Sequence variants of a minibinder against UPF0237 protein DFJ81_06395

The target is the UPF0237 protein DFJ81_06395 from Clostridia, or possibly one domain of it. Its site spans a helix, the loops on either side and a neighbouring stretch of strand.

Target sequence: MTKALISVTGQDTTGIIARVATKLSELNINILDITQTILSGCFTMMMVVDLDGAQMEFAAVDEAFQPIREEMHLNIHLQRMDIFDAMHRI

Starting minibinder, 72 residues: SIIREAVEIAKEVAGGDAKAYPAKKGNFLVVAEARRPGSPRRREVSVVFKRDVSPAEIRRRFSEEVDRVLAQ

Here is the predicted structure of the unmutated complex.
């Protein structure tokens, strides 16, 4: 299982989770865990996802998020998790 | 299905629209817009469930998450 951590920060608006989850579904990427909070008016979200279903390279997955970054003014970072990744407290 | 039922429970509990997204190994994510009557505040909430989850557990966990998010 190849996991990735997706972090999203930006202005607190509705629809951020829905937009990100919709994109992941389109790419056949399963969501394993999610947490979010509002910190001083700033939306902050962390997702753990399973990349095994993706039919494309990690770089192409990352590029697929570019419209969301631009349209919603979000900072979205994707990073692959190493084999010791499951123990990080998210 | 339990997924469709979870969406309906989420709409009821959150007070806004809701949608489910599939996850591997029978898990699914439910995302909803949460609001309270009389408040302009709207927040997005989400919970991951296993497919064997009960409707009562869906309601319990989603209600807790709505309360948590709207308290922020």
């Amino acid at each position: 299982m190849t996991k990735a951590l997706i972090s999203v920060t930006g202005q607190d608006t509705t629809g951020i989770i829905a937009r990100v989850a919709t994109k992941l579904s389109e790419l056949n990427i399963n969501i394993l865990d999610i947490t979010q909070t509002i910190l001083s008016g700033c939306f902050t979200m962390m997702m753990v996802v399973d990349l095994d279903g993706a039919q494309m390279e990690f770089a192409a997955v990352d590029e697929a998020f570019q419209p969301i970054r631009e349209e919603m003014h979000l900072n979205i970072h994707l990073q692959r998790m190493d084999i010791f990744d499951a123990m990080h407290r998210i | 299905s339990i997924i469709r039922e979870a969406v309906e429970i989420a709409k009821e509990v959150a007070g806004g629209d809701a949608k489910a997204y599939p996850a591997k190994k029978g898990n699914f994510l439910v995302v909803a817009e949460a609001r309270r009557p009389g408040s302009p505040r709207r927040r997005e909430v989400s919970v991951v469930f296993k497919r064997d989850v009960s409707p009562a557990e869906i309601r319990r966990r989603f209600s807790e998450e709505v309360d948590r998010v709207l308290a922020q």

All structures and outcomes here come from computation, and none has been measured at the bench. Each round mutates the running best, which at first is the starting design.

Round 1 tests p.Glu44Pro in the binder's third strand. Glu44 hydrogen-bonds to the backbone of target Gly15 through Ala18, where the helix begins, and its own backbone bonds to target Gln36. The variant ranks far worse and cannot be placed reliably on the target. A carboxylate suits the exposed amide groups at the start of a helix, so losing it is probably costly, and proline may also distort the strand.

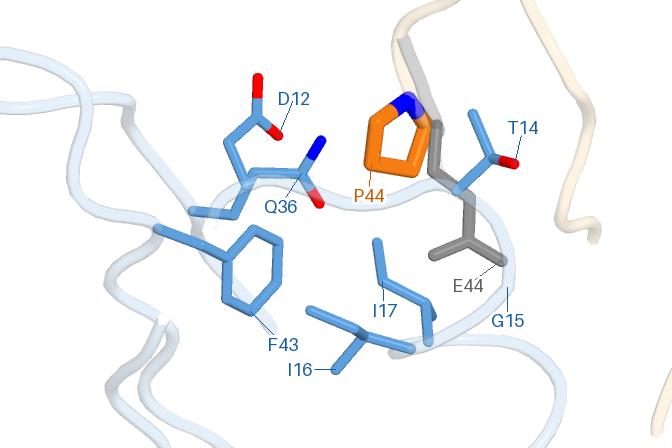
The p.Glu44Pro site, with the old side chain gray, the new one orange and target residues including Gly15, Ile16, Ile17 and Gln36 blue. Each close-up shows one of several predicted models, with close polar atoms joined by dashes; the text goes by what most predictions agree on, which may be fewer bonds.

Round 2 combines p.Tyr21Ser + p.Lys24Arg + p.Val31Trp. Binder Tyr21 lies against target Ala21 and Thr22 and hydrogen-bonds to Thr22 and the Ala18 backbone. Lys24 meets target Asn30, and Val31 covers target Ile17 and Ala18. The combination is predicted to bind worse. No dependable pose emerges; serine may cover too little of the helix or tryptophan may crowd it, but the effects cannot be separated.

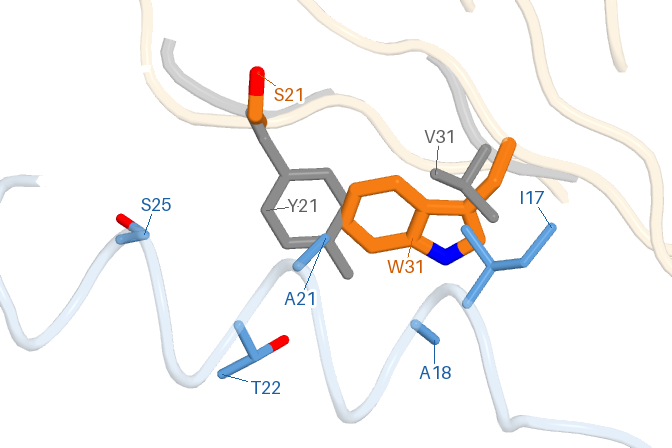
Mutations p.Tyr21Ser and p.Val31Trp beside target Ile17, Ala18, Ala21 and Thr22.

Round 3 makes p.Arg43Asn + p.Glu44Phe + p.Ser46Val. Binder Arg43 forms a salt bridge with target Asp12 and touches Ile38, Glu44 caps the target helix, and Ser46 rests on target Ile17. This set ranks far worse, and its position on the target is uncertain. Removing both the salt bridge and the cap is a plausible cause.

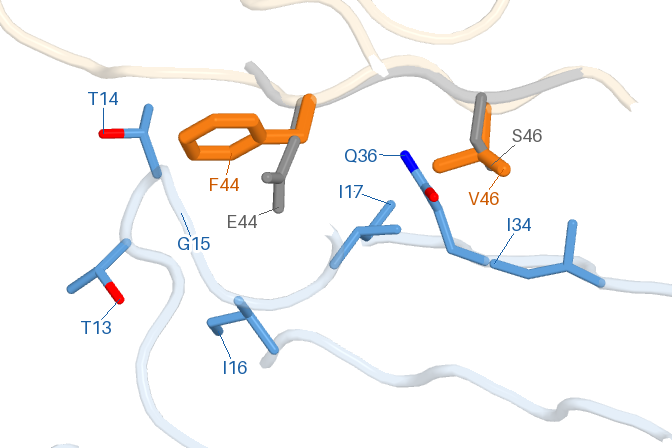
Mutations p.Glu44Phe and p.Ser46Val with target Gly15, Ile17, Ile34 and Gln36.

Round 4 replaces the capping glutamate alone, with p.Glu44Val. Predicted binding is far worse, and the model settles on no clear arrangement. Valine is comfortable in strands, which suggests that the missing carboxylate matters more than backbone preference.

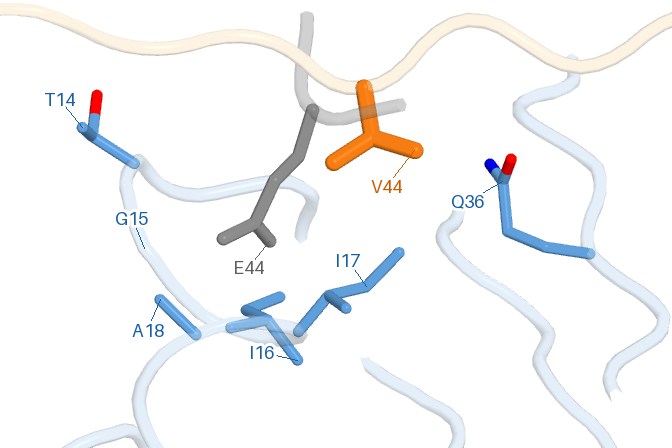
Mutation p.Glu44Val near target Thr14 through Ala18 and Gln36.

Round 5 shortens the same helix-facing side chain with p.Glu44Asp. It ranks better and becomes the running best. Asp44 bonds to the backbone of target Gly15, Ile16 and Ile17, keeps the link to Gln36 and touches Thr14, though it no longer reaches Ala18. The carboxylate apparently preserves the cap, and a shorter chain may be easier to hold in place.

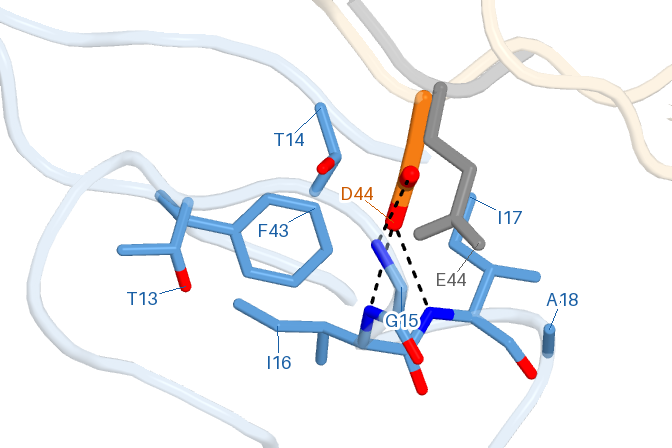
Mutation p.Glu44Asp facing target Thr13 through Ala18.

Round 6 applies p.Leu29Val + p.Asp44Glu + p.Gln72Asn. Binder Leu29 grazes target Ile31 and Ile34, Asp44 caps the helix, and Gln72 hydrogen-bonds to target Thr37 and the Ile38 backbone. The set is predicted to destabilize the complex greatly. Val29 sits against target Ile31 and Glu44 resumes its earlier bonds, but Asn72 holds no lasting contact and binder Arg68 loses its bond to the target Gln36 backbone. A looser hold on the target strand may contribute, along with giving up aspartate.

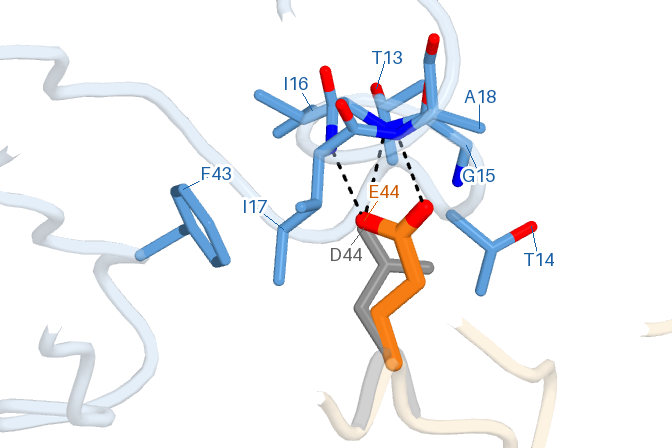
Mutation p.Asp44Glu alongside target Thr13 through Ala18.

Round 7 introduces p.Arg42Pro + p.Asp44Glu + p.Pro55Glu. Binder loop residue Arg42 only brushes target Thr14, Asp44 supplies the cap, and Pro55, in the second helix, has no stable target partner. The variant ranks far better, and all three mutations carry forward. The Pro42 backbone hydrogen-bonds to target Thr14, Glu44 caps the helix, and Glu55 stays unengaged. Farther off, binder Pro22 gains a backbone bond to target Ser25 and Ala23 meets target Asn28 and Asn30, while Tyr21 loses its bond to target Thr22. Proline may stiffen the loop in a useful shape, although its share of the gain is not isolated.

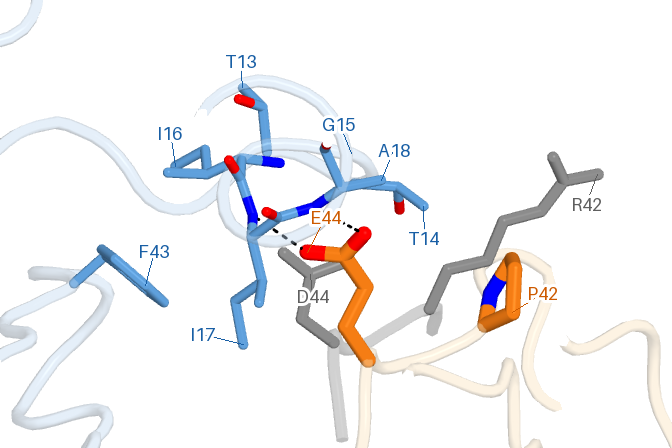
Mutations p.Arg42Pro and p.Asp44Glu with target Thr13 through Ala18.

Round 8 tests p.Gln72Asn alone, at the binder's C-terminus, where glutamine touches target Thr37 and bonds to the Ile38 backbone. The variant is predicted to bind worse. Asn72 keeps neither contact, and binder Arg41 leaves target Asp12. With one methylene fewer, the amide probably falls short of the strand.

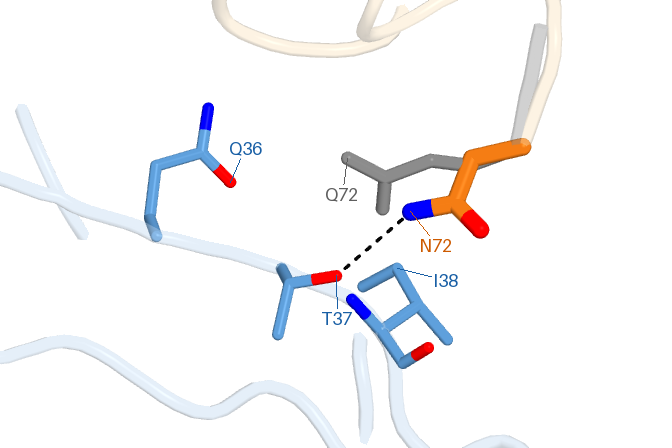
Mutation p.Gln72Asn next to target Gln36, Thr37 and Ile38.

Round 9 makes p.Ala23Asp in the binder loop that lies against target Asn28 and Asn30. It ranks worse. Asp23 retains only Asn30, and the backbone bonds from binder Pro22 to target Ser25 and from Lys24 to target Asn28 disappear. Tyr21 regains its bond to target Thr22 but stops packing against Ala18. The larger, charged side chain seems to unseat the loop.

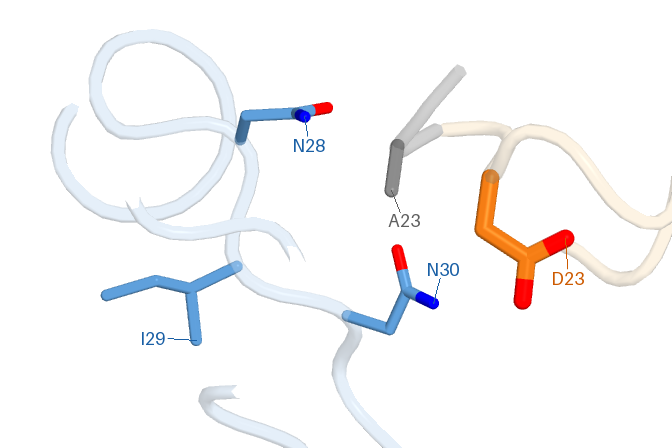
Mutation p.Ala23Asp beside target Asn28, Ile29 and Asn30.

Round 10 tries p.Pro22Ser, at a residue whose backbone bonds to target Ser25. The mutation is predicted to stabilize the complex and joins the running best. Ser22 keeps that bond and neighbouring Ala23 now also reaches target Ile29, though binder Arg41 loses contact with target Asp12. With no new serine side-chain contact, the benefit may come from a freer loop settling closer.

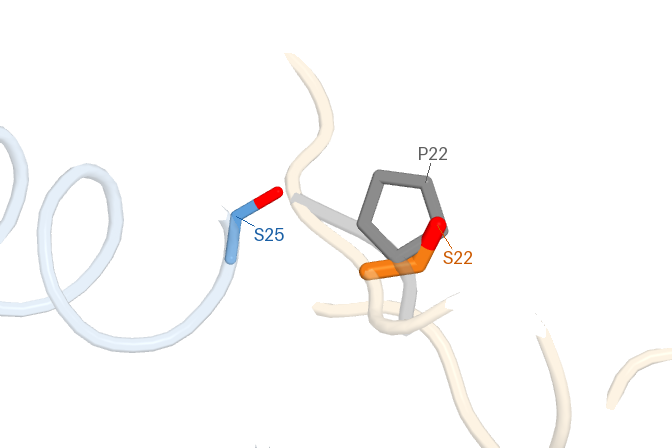
Mutation p.Pro22Ser with target Ser25.

Round 11 tests p.Arg68Ala in the binder's second helix, where arginine hydrogen-bonds to the target Gln36 backbone. The ranking is about the same, so Arg68 stays. Its bond vanishes in the variant, as does the one from binder Gln72 to target Thr37. Both may add little net stability, since water can replace such bonds.

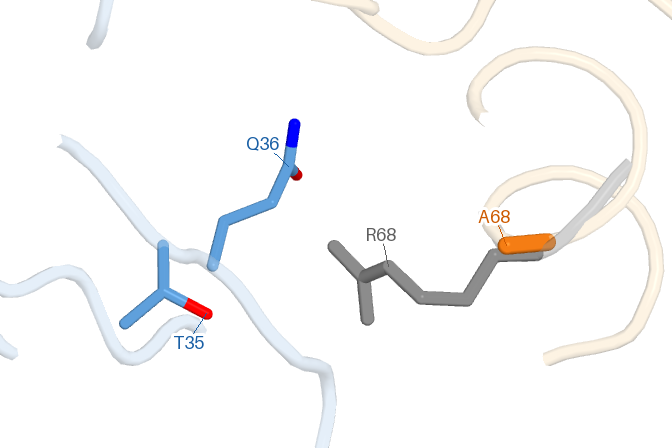
Mutation p.Arg68Ala near target Thr35 and Gln36.

Round 12 combines p.Ser46Gly + p.Asp52Asn + p.Asp67Ala. Binder Ser46 touches target Ile17, while neither aspartate has a persistent target contact. Predicted binding is essentially unchanged, and the set is not kept. Gly46 trades Ile17 for a backbone bond to target Gln36, which binder Val69 now also leans on. The gains and losses may cancel.

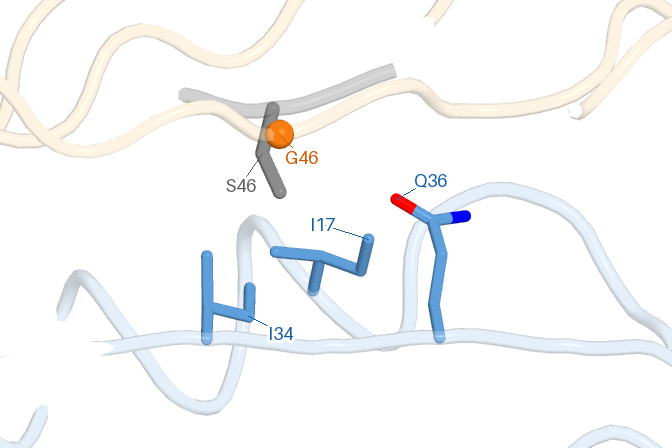
Mutation p.Ser46Gly among target Ile17, Ile34 and Gln36.

Round 13 makes p.Gly26Ser at a binder loop position that skims target Asn30. The variant ranks worse. Ser26 finds no steady partner, Ser22 and Lys24 lose their backbone bonds to target Ser25 and Asn28, and Tyr21 slips off target Ala18, although Arg41 gains a bond to the target Asp12 backbone. Glycine probably permits a loop shape that serine disfavors.

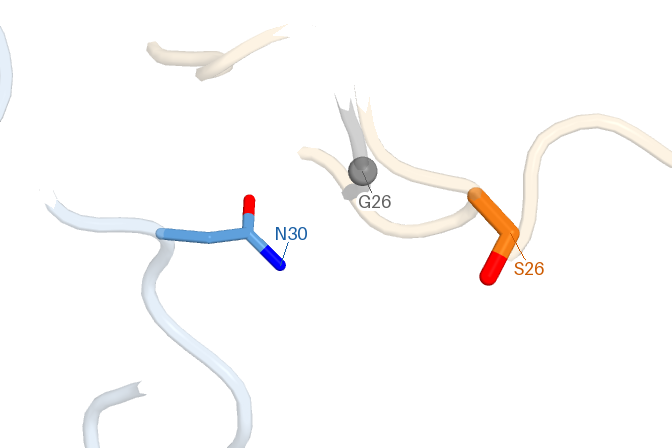
Mutation p.Gly26Ser and target Asn30.

Round 14 tries p.Lys24Gln, where lysine rests against target Asn28 and bonds to it through the binder backbone. The two rank about level, and Lys24 remains. Gln24 makes the same contacts, suggesting that the positive charge matters little here.

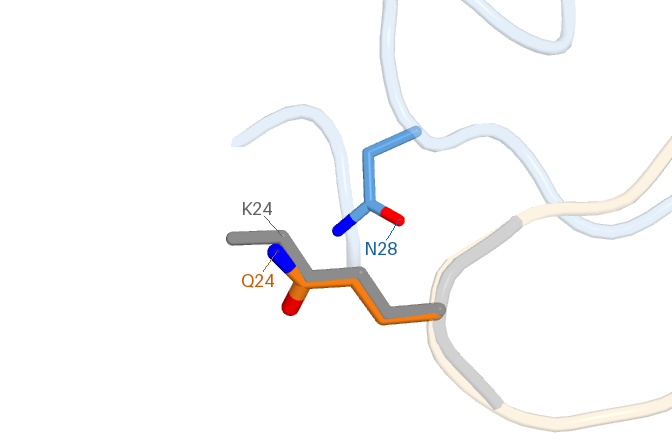
Mutation p.Lys24Gln next to target Asn28.

Round 15 applies p.Glu44Ile to the residue bonding with the backbone of target Gly15 through Ala18. It is predicted to bind far worse and yields no trustworthy pose. Like valine and proline, isoleucine has no side-chain acceptor for the helix amides, which is the likely shared problem.

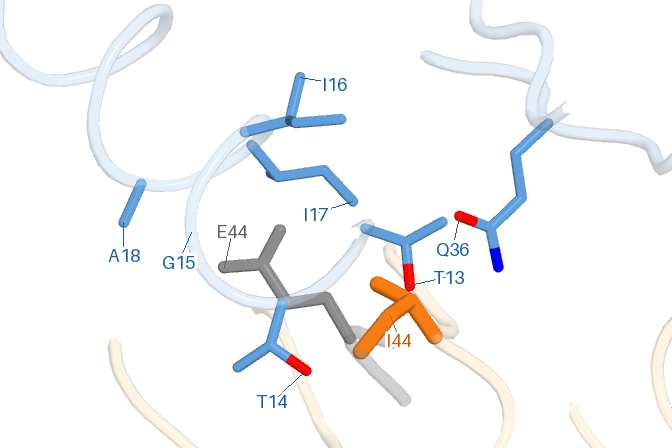
Mutation p.Glu44Ile facing target Thr13 through Ala18 and Gln36.

Round 16 brings together p.Ser22Pro + p.Ala23Gln + p.Val69Ile. The binder's Ser22 backbone bonds to target Ser25, Ala23 nestles against target Asn28 through Asn30, and Val69 lightly contacts target Gln36. The set ranks worse and is dropped. Gln23 touches target Ile31 and bonds to its backbone, Ile69 presses on Gln36, and Tyr21 swaps packing on target Ala18 for hydrogen bonds to the helix. However, Pro22 disengages and Lys24 moves from target Asn28 to Asn30. The loop appears to shift to a less favorable seat, though no single mutation can be blamed.

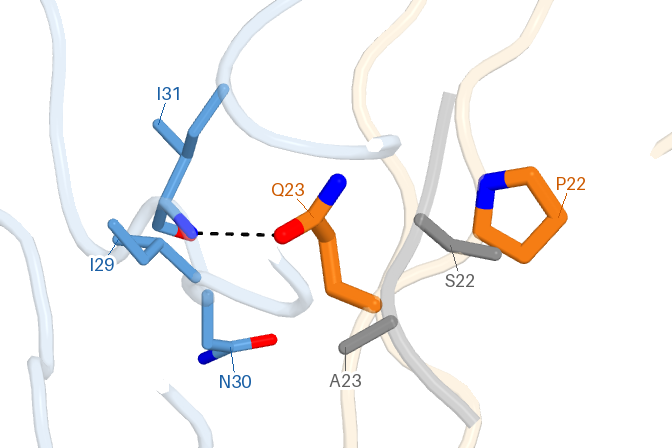
Mutations p.Ser22Pro and p.Ala23Gln with target Ile29, Asn30 and Ile31.

The best design overall comes from round 10. It differs from the start by p.Pro22Ser + p.Arg42Pro + p.Pro55Glu and is predicted to bind far better, with a confidently modelled interface.

Final sequence: SIIREAVEIAKEVAGGDAKAYSAKKGNFLVVAEARRPGSPRPREVSVVFKRDVSEAEIRRRFSEEVDRVLAQ

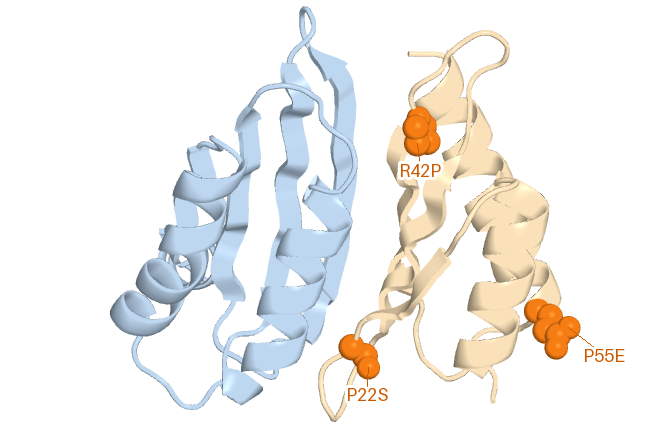
The whole final complex, with the target pale blue, the binder pale orange and side chains that differ from the start as orange spheres.

Above all, the predictions favor a carboxylate at binder position 44, aimed at the start of the target helix. Aspartate ranks above glutamate in the direct comparison but is untested in the final background, and nonpolar residues are to be avoided. Beside it, the best design has Pro42 at target Thr14 and Arg43 paired with target Asp12, while Tyr21, Leu29, Val31 and Val48 supply aromatic and aliphatic cover for the target helix and strand. None of these is tested alone.

Along target Ser25 to Asn30, the models prefer a close-fitting binder loop with small residues, namely Ser22, Ala23 and Gly26, and disfavor added bulk at 23 or 26. At position 72 they prefer glutamine, which reaches the target Ile38 backbone, over the shorter asparagine. Binder positions 24, 46 and 68 appear more forgiving, tolerating glutamine, glycine and alanine respectively.